Mutating a minibinder against a tRNA 2-thiouridine-synthesizing protein

The target was the tRNA 2-thiouridine-synthesizing protein of Pseudoalteromonas ulvae.

Target sequence: MTLHIISKTSQHVPLDKIKPIVSSNDTVLLIADACYDFARYQQINSQQLLLLAPDATARLSTDDLAQLNTITHSQWVELTLTHQQIISW

Starting binder sequence: SSAEALAQFLSTAGIRYRGRSAVKTFIHILISSSEEAFEEIIRLLSRRSGIGFPVLRKILREFREAQLEEIRRSQ

Predicted complex (target, then binder):
Amino acid sequence: MTLHIISKTSQHVPLDKIKPIVSSNDTVLLIADACYDFARYQQINSQQLLLLAPDATARLSTDDLAQLNTITHSQWVELTLTHQQIISW
Amino acid sequence: SSAEALAQFLSTAGIRYRGRSAVKTFIHILISSSEEAFEEIIRLLSRRSGIGFPVLRKILREFREAQLEEIRRSQ
């Protein structure tokens, strides 16, 4: 299981290269400005798509947030301990 | 380095980060978190390691403050 951390908007991320690398058992976490493009990153076939709560709340409308899964910093630490590999894009 | 020393210390207590990328990610989380988030991280790590909360808080706070000071100096 790999944790994929994406910090940039989709114009700076090679989504066509990321999709084949991400397994259905992997986790995708959006942080910082990547949160703006959550809809684009939902196309990735992963076990789950997560957003860091303070970054998402600072950038997204309440309506968008209602459909998304956010996590705390301590949950992010937990992910780094439970995944065998971490890739930052 | 201080980052490697911290990672080794945590490893002796059963908290193992697999590779340099995981260690760098953990450090980023520590320095970017609010004080409230930082306290929650210490609670999580204390539970996982069995290291007492006051001991772990002191170690992690000293490390975090050193990292933040290094960032301020580098501007």

All structures, and each mutation's effect on binding, were computed rather than measured.

The first mutant, I29L, ranked far lower than the starting binder. I29, in the binder's second helix, had packed against the target's H73, W76 and V77, whereas the leucine version could not be placed on the target reliably. Leucine is equally large and hydrophobic but branches farther from the backbone, so shape probably mattered here.

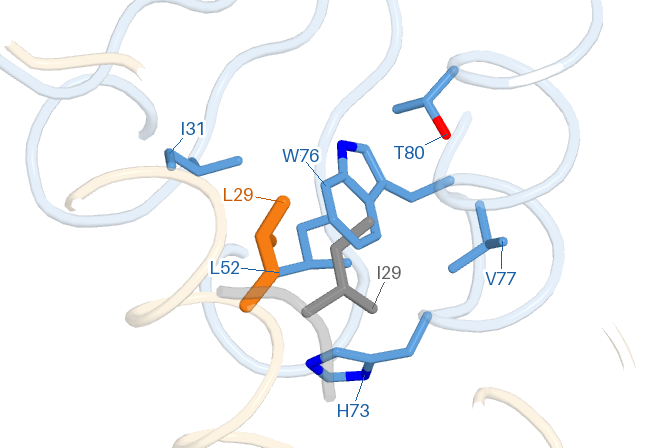
I29L beside target H73, W76 and V77, with the old side chain in gray, the new one in orange and target residues in blue. Throughout, dashed lines are the polar contacts of just the one model drawn; a bond that most other predictions lack is treated as absent in the text.

H28S was predicted to strengthen binding and became the parent sequence. In the second helix, serine gave up the histidine's contact with target W76, which binder T25 also lost. Meanwhile, binder R18 gained packing against target T82 and H83 and a hydrogen bond to the T82 backbone. Removing the ring may have let the binder settle toward that region.

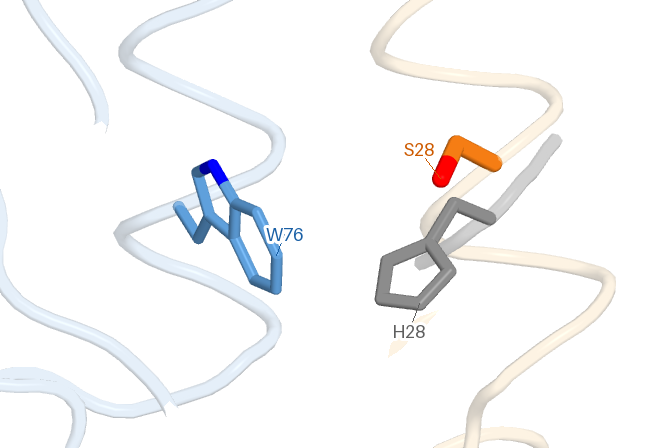
H28S beside target W76.

R18D/A22L/R48Q ranked lower than the new parent sequence. Leucine at 22 packed against target T80, but aspartate in the binder's loop kept none of R18's contacts, and neutral glutamine in the third helix could not replace R48's salt bridge to target E78. Binder S21 also lost its hydrogen bonds to the target backbone. These polar losses plausibly outweighed the gains.

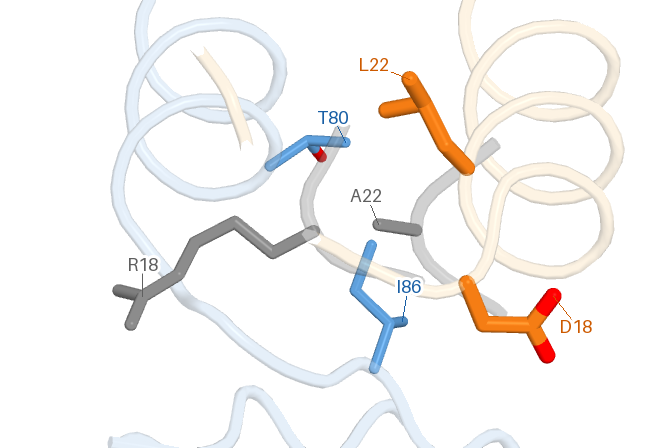
R18D and A22L near target T80 and I86, with the old binder overlaid on the new pose.

I41L/L45A/R47K was predicted to weaken binding greatly and gave no dependable model of the complex. All three positions lay in the third helix, where I41 had rested against target H73 and V77, while L45 and R47 only grazed the target. Altered branching at 41 or lost hydrophobic bulk at 45 could have been responsible, but the effects were not separated.

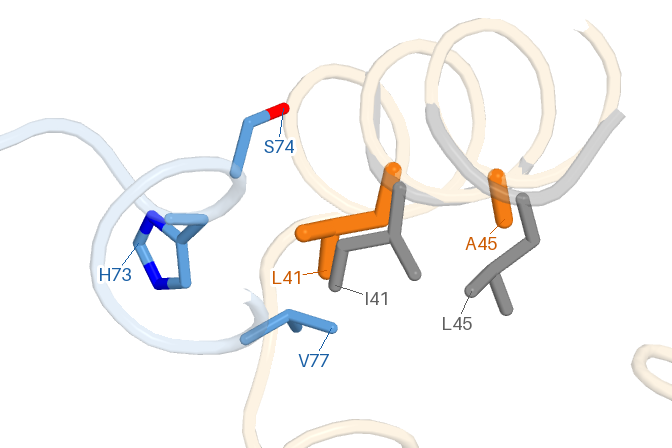
I41L and L45A overlaid on the earlier pose, near target H73, S74 and V77.

I41V alone ranked lower. Valine, one carbon smaller, still reached target H73 and V77, but binder R18 lost its hydrogen bond to the backbone of target T82. A looser fit at 41 may have shifted the binder enough to affect that loop.

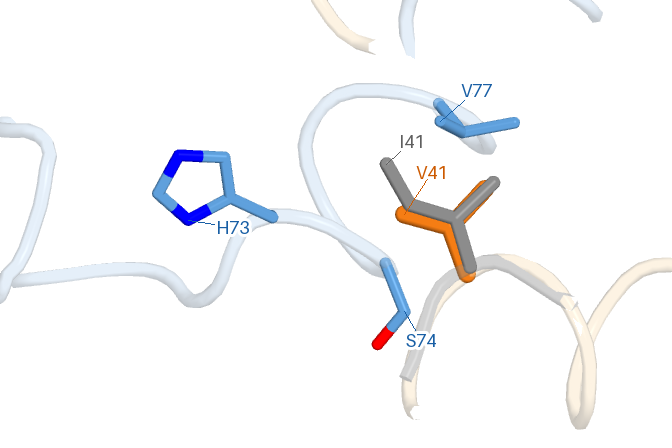
I41V beside target H73, S74 and V77.

For R16K/R18M/I29V, the prediction was weaker binding. Lysine at 16 gained hydrogen bonds to the backbone of target L81 and H83, and valine at 29 packed against target H73, W76 and V77. However, methionine's side chain could not donate a hydrogen bond as arginine's could, and R18's contacts disappeared, along with binder Y17's packing. The loop seemingly lost more than it gained, though valine may have contributed.

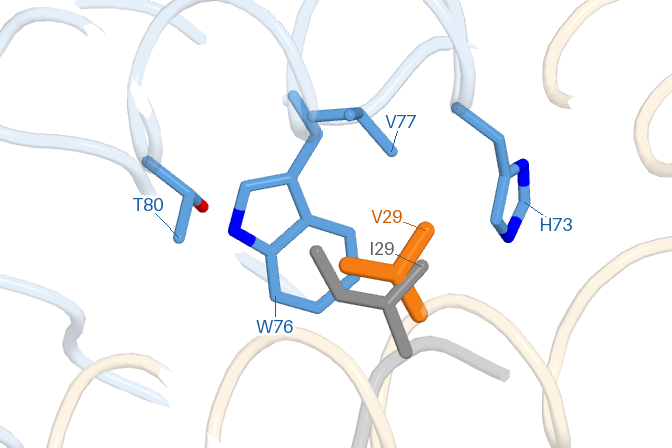
I29V among target H73, W76, V77 and T80.

R18K/A22S/R47K ranked lower as well. Lysine preserved R18's contacts, and serine at 22 added hydrogen bonds to the backbone of target T80 and H83. Binder S21 lost its bond to the target Q84 backbone, and position 47 stopped brushing target E78. These contacts did not clearly explain the decline, although a new hydrogen bond can yield little when both partners must first shed water.

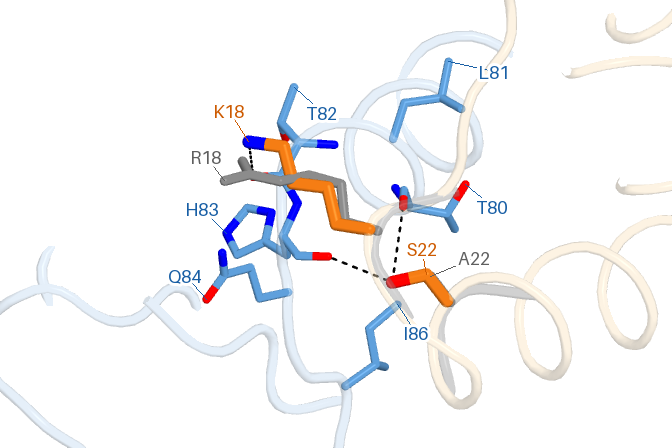
R18K and A22S near target T80, T82, H83 and Q84.

R16P/R18T/L45S ranked far lower. Threonine made none of R18's contacts with target T82, H83 and Q84, and binder S21 and E40 lost hydrogen bonds to the target. Proline might also have constrained the loop, and serine at 45 might have loosened the binder's own hydrophobic packing.

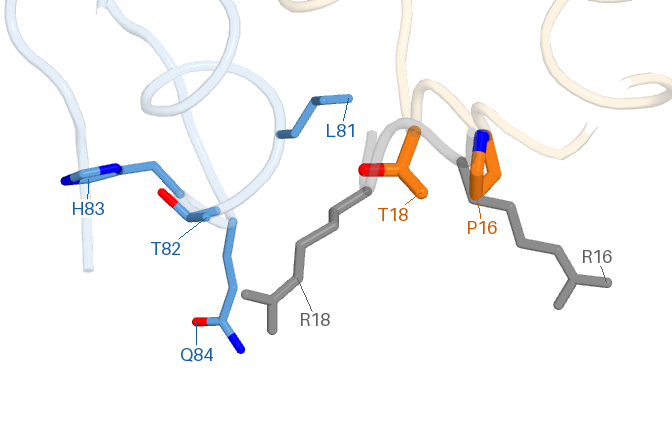
R16P and R18T beside target L81, T82, H83 and Q84.

With S33H/E40S/L44A, binding was predicted to weaken sharply, and no trustworthy pose emerged. In the third helix, E40 had hydrogen-bonded to target T72 and S74, while L44 had covered target S74, V77 and E78. Shortening both probably stripped away much of that helix's grip, and histidine at 33 may have crowded target H73.

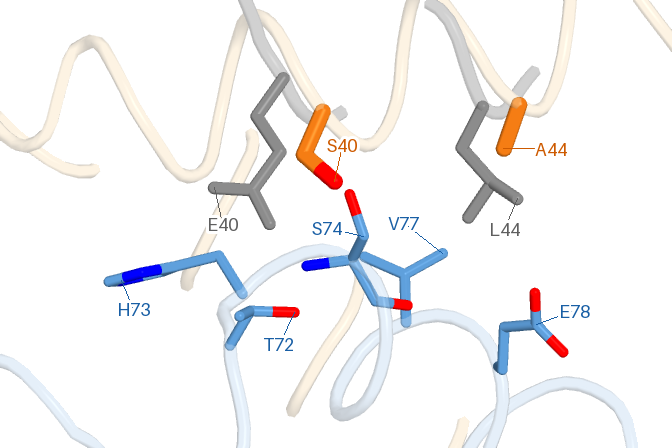
E40S and L44A overlaid on the earlier pose, near target T72, S74, V77 and E78.

I31T/S33A/I41V ranked higher, and all three mutations joined H28S in the parent sequence. Alanine in the loop at 33 packed against target H73, which serine had only skimmed, and binder I29 and S32 also gained contacts with that histidine. V41 kept its packing and added a backbone hydrogen bond to target S74, although binder R18 let go of target T82 and H83. Since I41V alone had ranked lower, the gain apparently required at least one companion. S33A was the likelier candidate, as binder T31 made no lasting target contact, but it was never isolated.

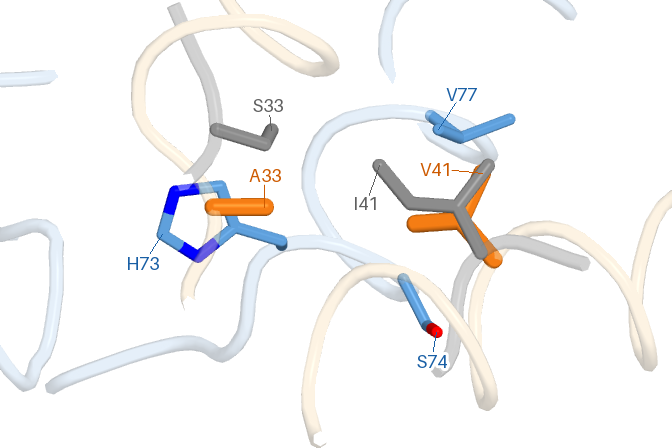
S33A and I41V beside target H73, S74 and V77.

A3M/Y17L/V55E was predicted to strengthen binding further and was carried forward. Positions 3 and 55, in the first and fourth helices, did not engage the target, and leucine in the loop touched target L81 less than tyrosine had. The one gain was binder T25 packing against target I86, so the contacts explained little of the improvement.

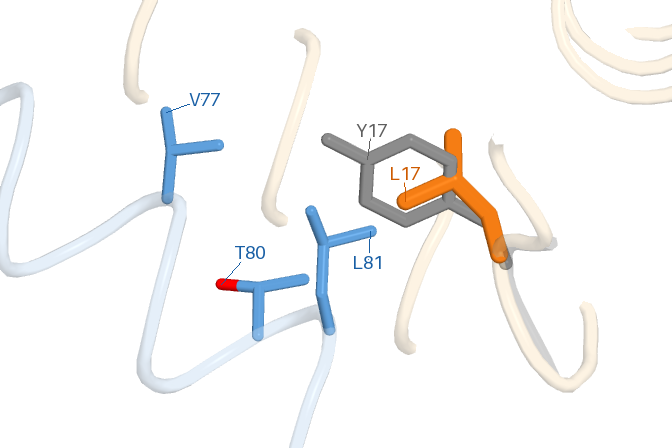
Y17L near target V77, T80 and L81.

R18K/R48K/R61Q left the ranking essentially unchanged and was not adopted. Lysine at 48 retained the salt bridge to target E78 and the packing against target L81, suggesting that either long, positive side chain could serve. Lysine at 18 made only glancing contacts, and position 61 stayed off the interface.

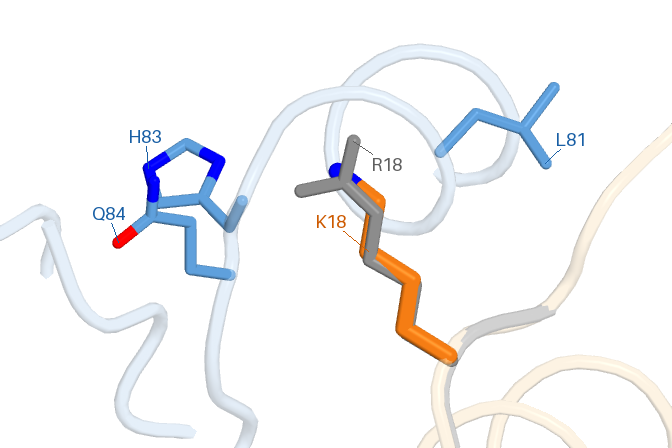
R18K near target L81, H83 and Q84.

S21A/E36K/R48K was predicted to preserve binding, and the parent sequence stayed as it was. Alanine at 21 sat against target I86 as serine had, so the hydroxyl appeared dispensable by this stage. Lysine at 48 again paired with target E78, and the charge reversal at 36 involved no stable target contact.

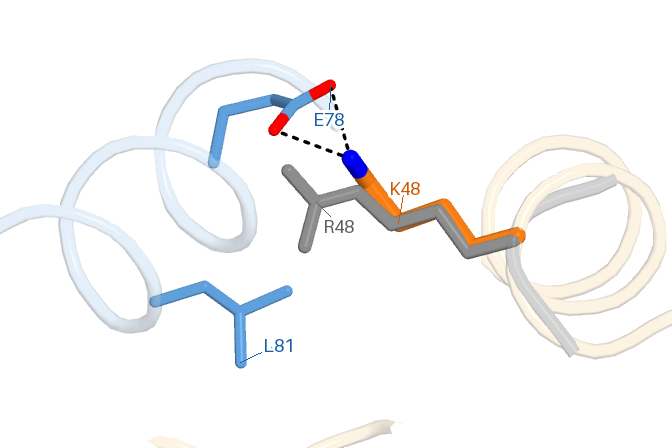
R48K beside target E78 and L81.

L17I/A33G/L45M ranked far lower. Glycine, lacking alanine's methyl group, scarcely reached target H73, and binder E40 and V41 lost their backbone hydrogen bonds to target S74. Positions 17 and 45 had been marginal contacts already. Lost packing and added flexibility at 33 offered one explanation, though the other mutations could have disturbed the binder's fold.

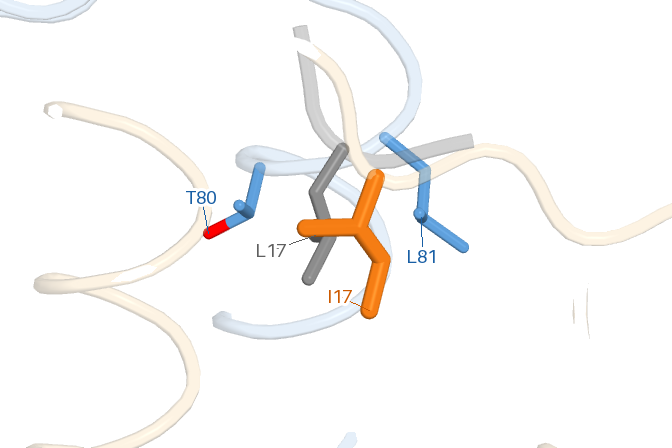
L17I near target T80 and L81.

R18Y/T25F/I29F brought a large predicted weakening of binding, leaving the binder's placement uncertain. T25 had nestled among target I5, W76, T80 and I86, with I29 packed one helical turn away. Two aromatic rings were probably too bulky for this closely fitted face, and replacing R18, which had leaned on target Q84, may have added to the cost.

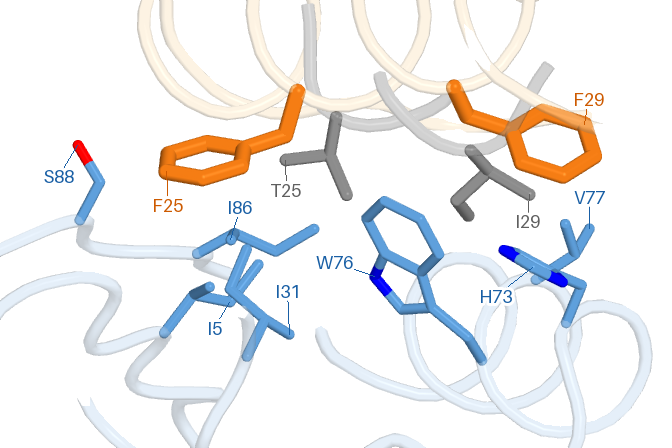
T25F and I29F among target I5, H73, W76, V77 and I86.

R18H/S21L/I29L also ranked far lower. This time leucine at 29 was modelled against the same target residues as isoleucine, but positions 18 and 21 kept only faint contacts. Binder T25 lost target T80 and I86, and binder I15 lost target L81. The larger side chain at 21 may have pried the surfaces apart, compounding the penalty seen earlier for I29L alone.

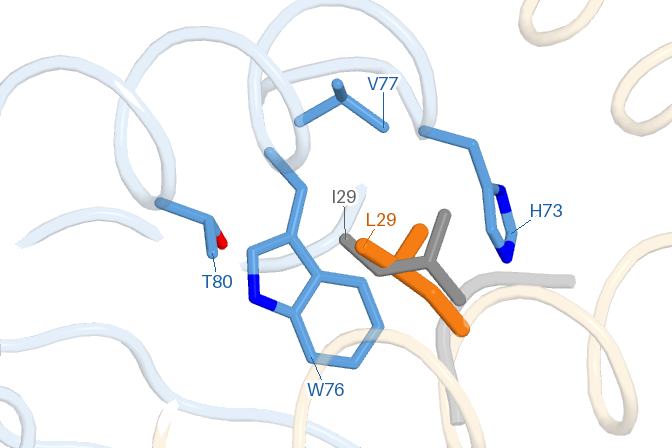
I29L among target H73, W76, V77 and T80.

A33I on its own was predicted to weaken binding greatly. Isoleucine still packed against target H73, but binder S32 lost its hydrogen bond to that histidine and binder V41 lost contact with it. New contacts from binder L17 and R18 to target L81 did not compensate. The bulky branch seemed to displace its neighbors around target H73.

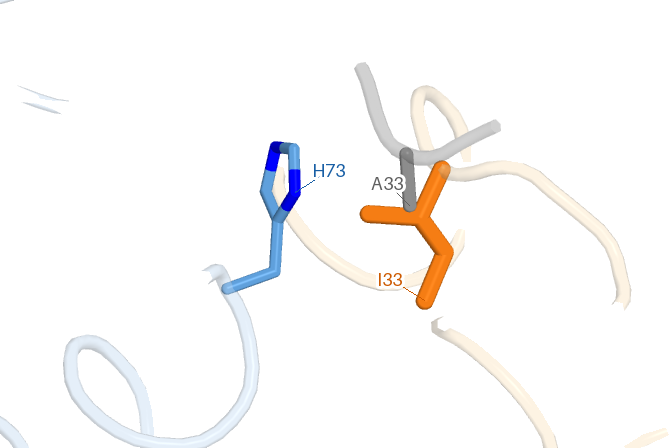
A33I beside target H73.

R18G/I29M/E40M ranked far lower and produced no convincing bound structure. It removed the side chain that had touched target Q84, put flexible methionine in place of the well-fitted I29, and changed a residue whose backbone had bonded to target S74. The result fit the earlier sensitivity of position 29, but could not be assigned to one mutation.

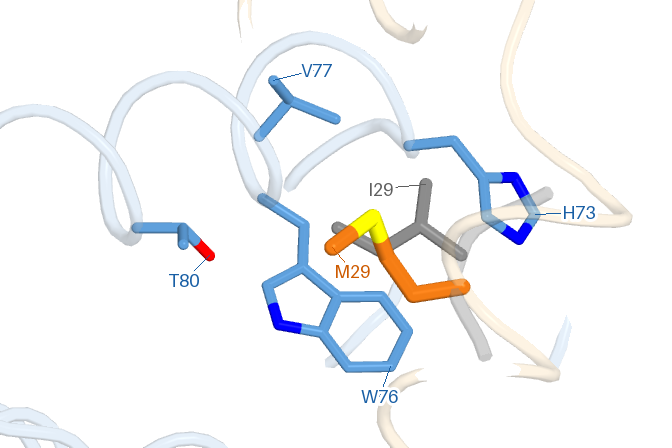
I29M among target H73, W76, V77 and T80.

The best design overall carried A3M/Y17L/H28S/I31T/S33A/I41V/V55E. It ranked far higher than the starting binder, and its interface was predicted with confidence.

Final binder sequence: SSMEALAQFLSTAGIRLRGRSAVKTFISILTSASEEAFEEVIRLLSRRSGIGFPELRKILREFREAQLEEIRRSQ

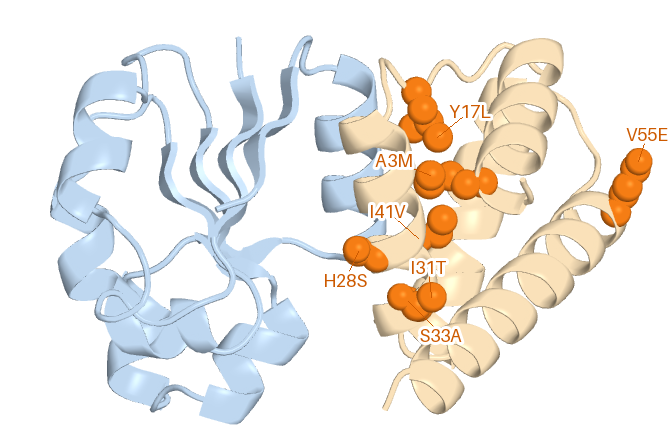
The final complex, with the target in pale blue, the binder in pale orange and side chains that differ from the start as orange spheres.

The predictions favored a binder whose second and third helices fitted closely over the target helix running from H73 to L81. At the center, binder I29 met target H73, W76 and V77, supported by hydrophobic F26, A37, V41 and L44. Every mutant that replaced I29 ranked lower, while valine at 41 was favored only in combination. Target H73 was best served by a small alanine at binder position 33 and a hydrogen bond from binder S32, with the backbones of binder E40 and V41 bonding to target S74.

Around that center, the predictions favored compact side chains at binder positions 21 and 25 against target I86, serine over histidine at 28, and arginine or lysine at 48 opposite target E78. Binder I15 covered target L81, and only mutants with arginine or lysine at 18 held their rank. The clearest changes to avoid were leucine at 29 and a bulky residue at 33. Combined mutants also argued, less directly, against glycine at 33, aromatic rings at 25 and 29, removing the charge at 48, and shortening binder E40, L44 or L45.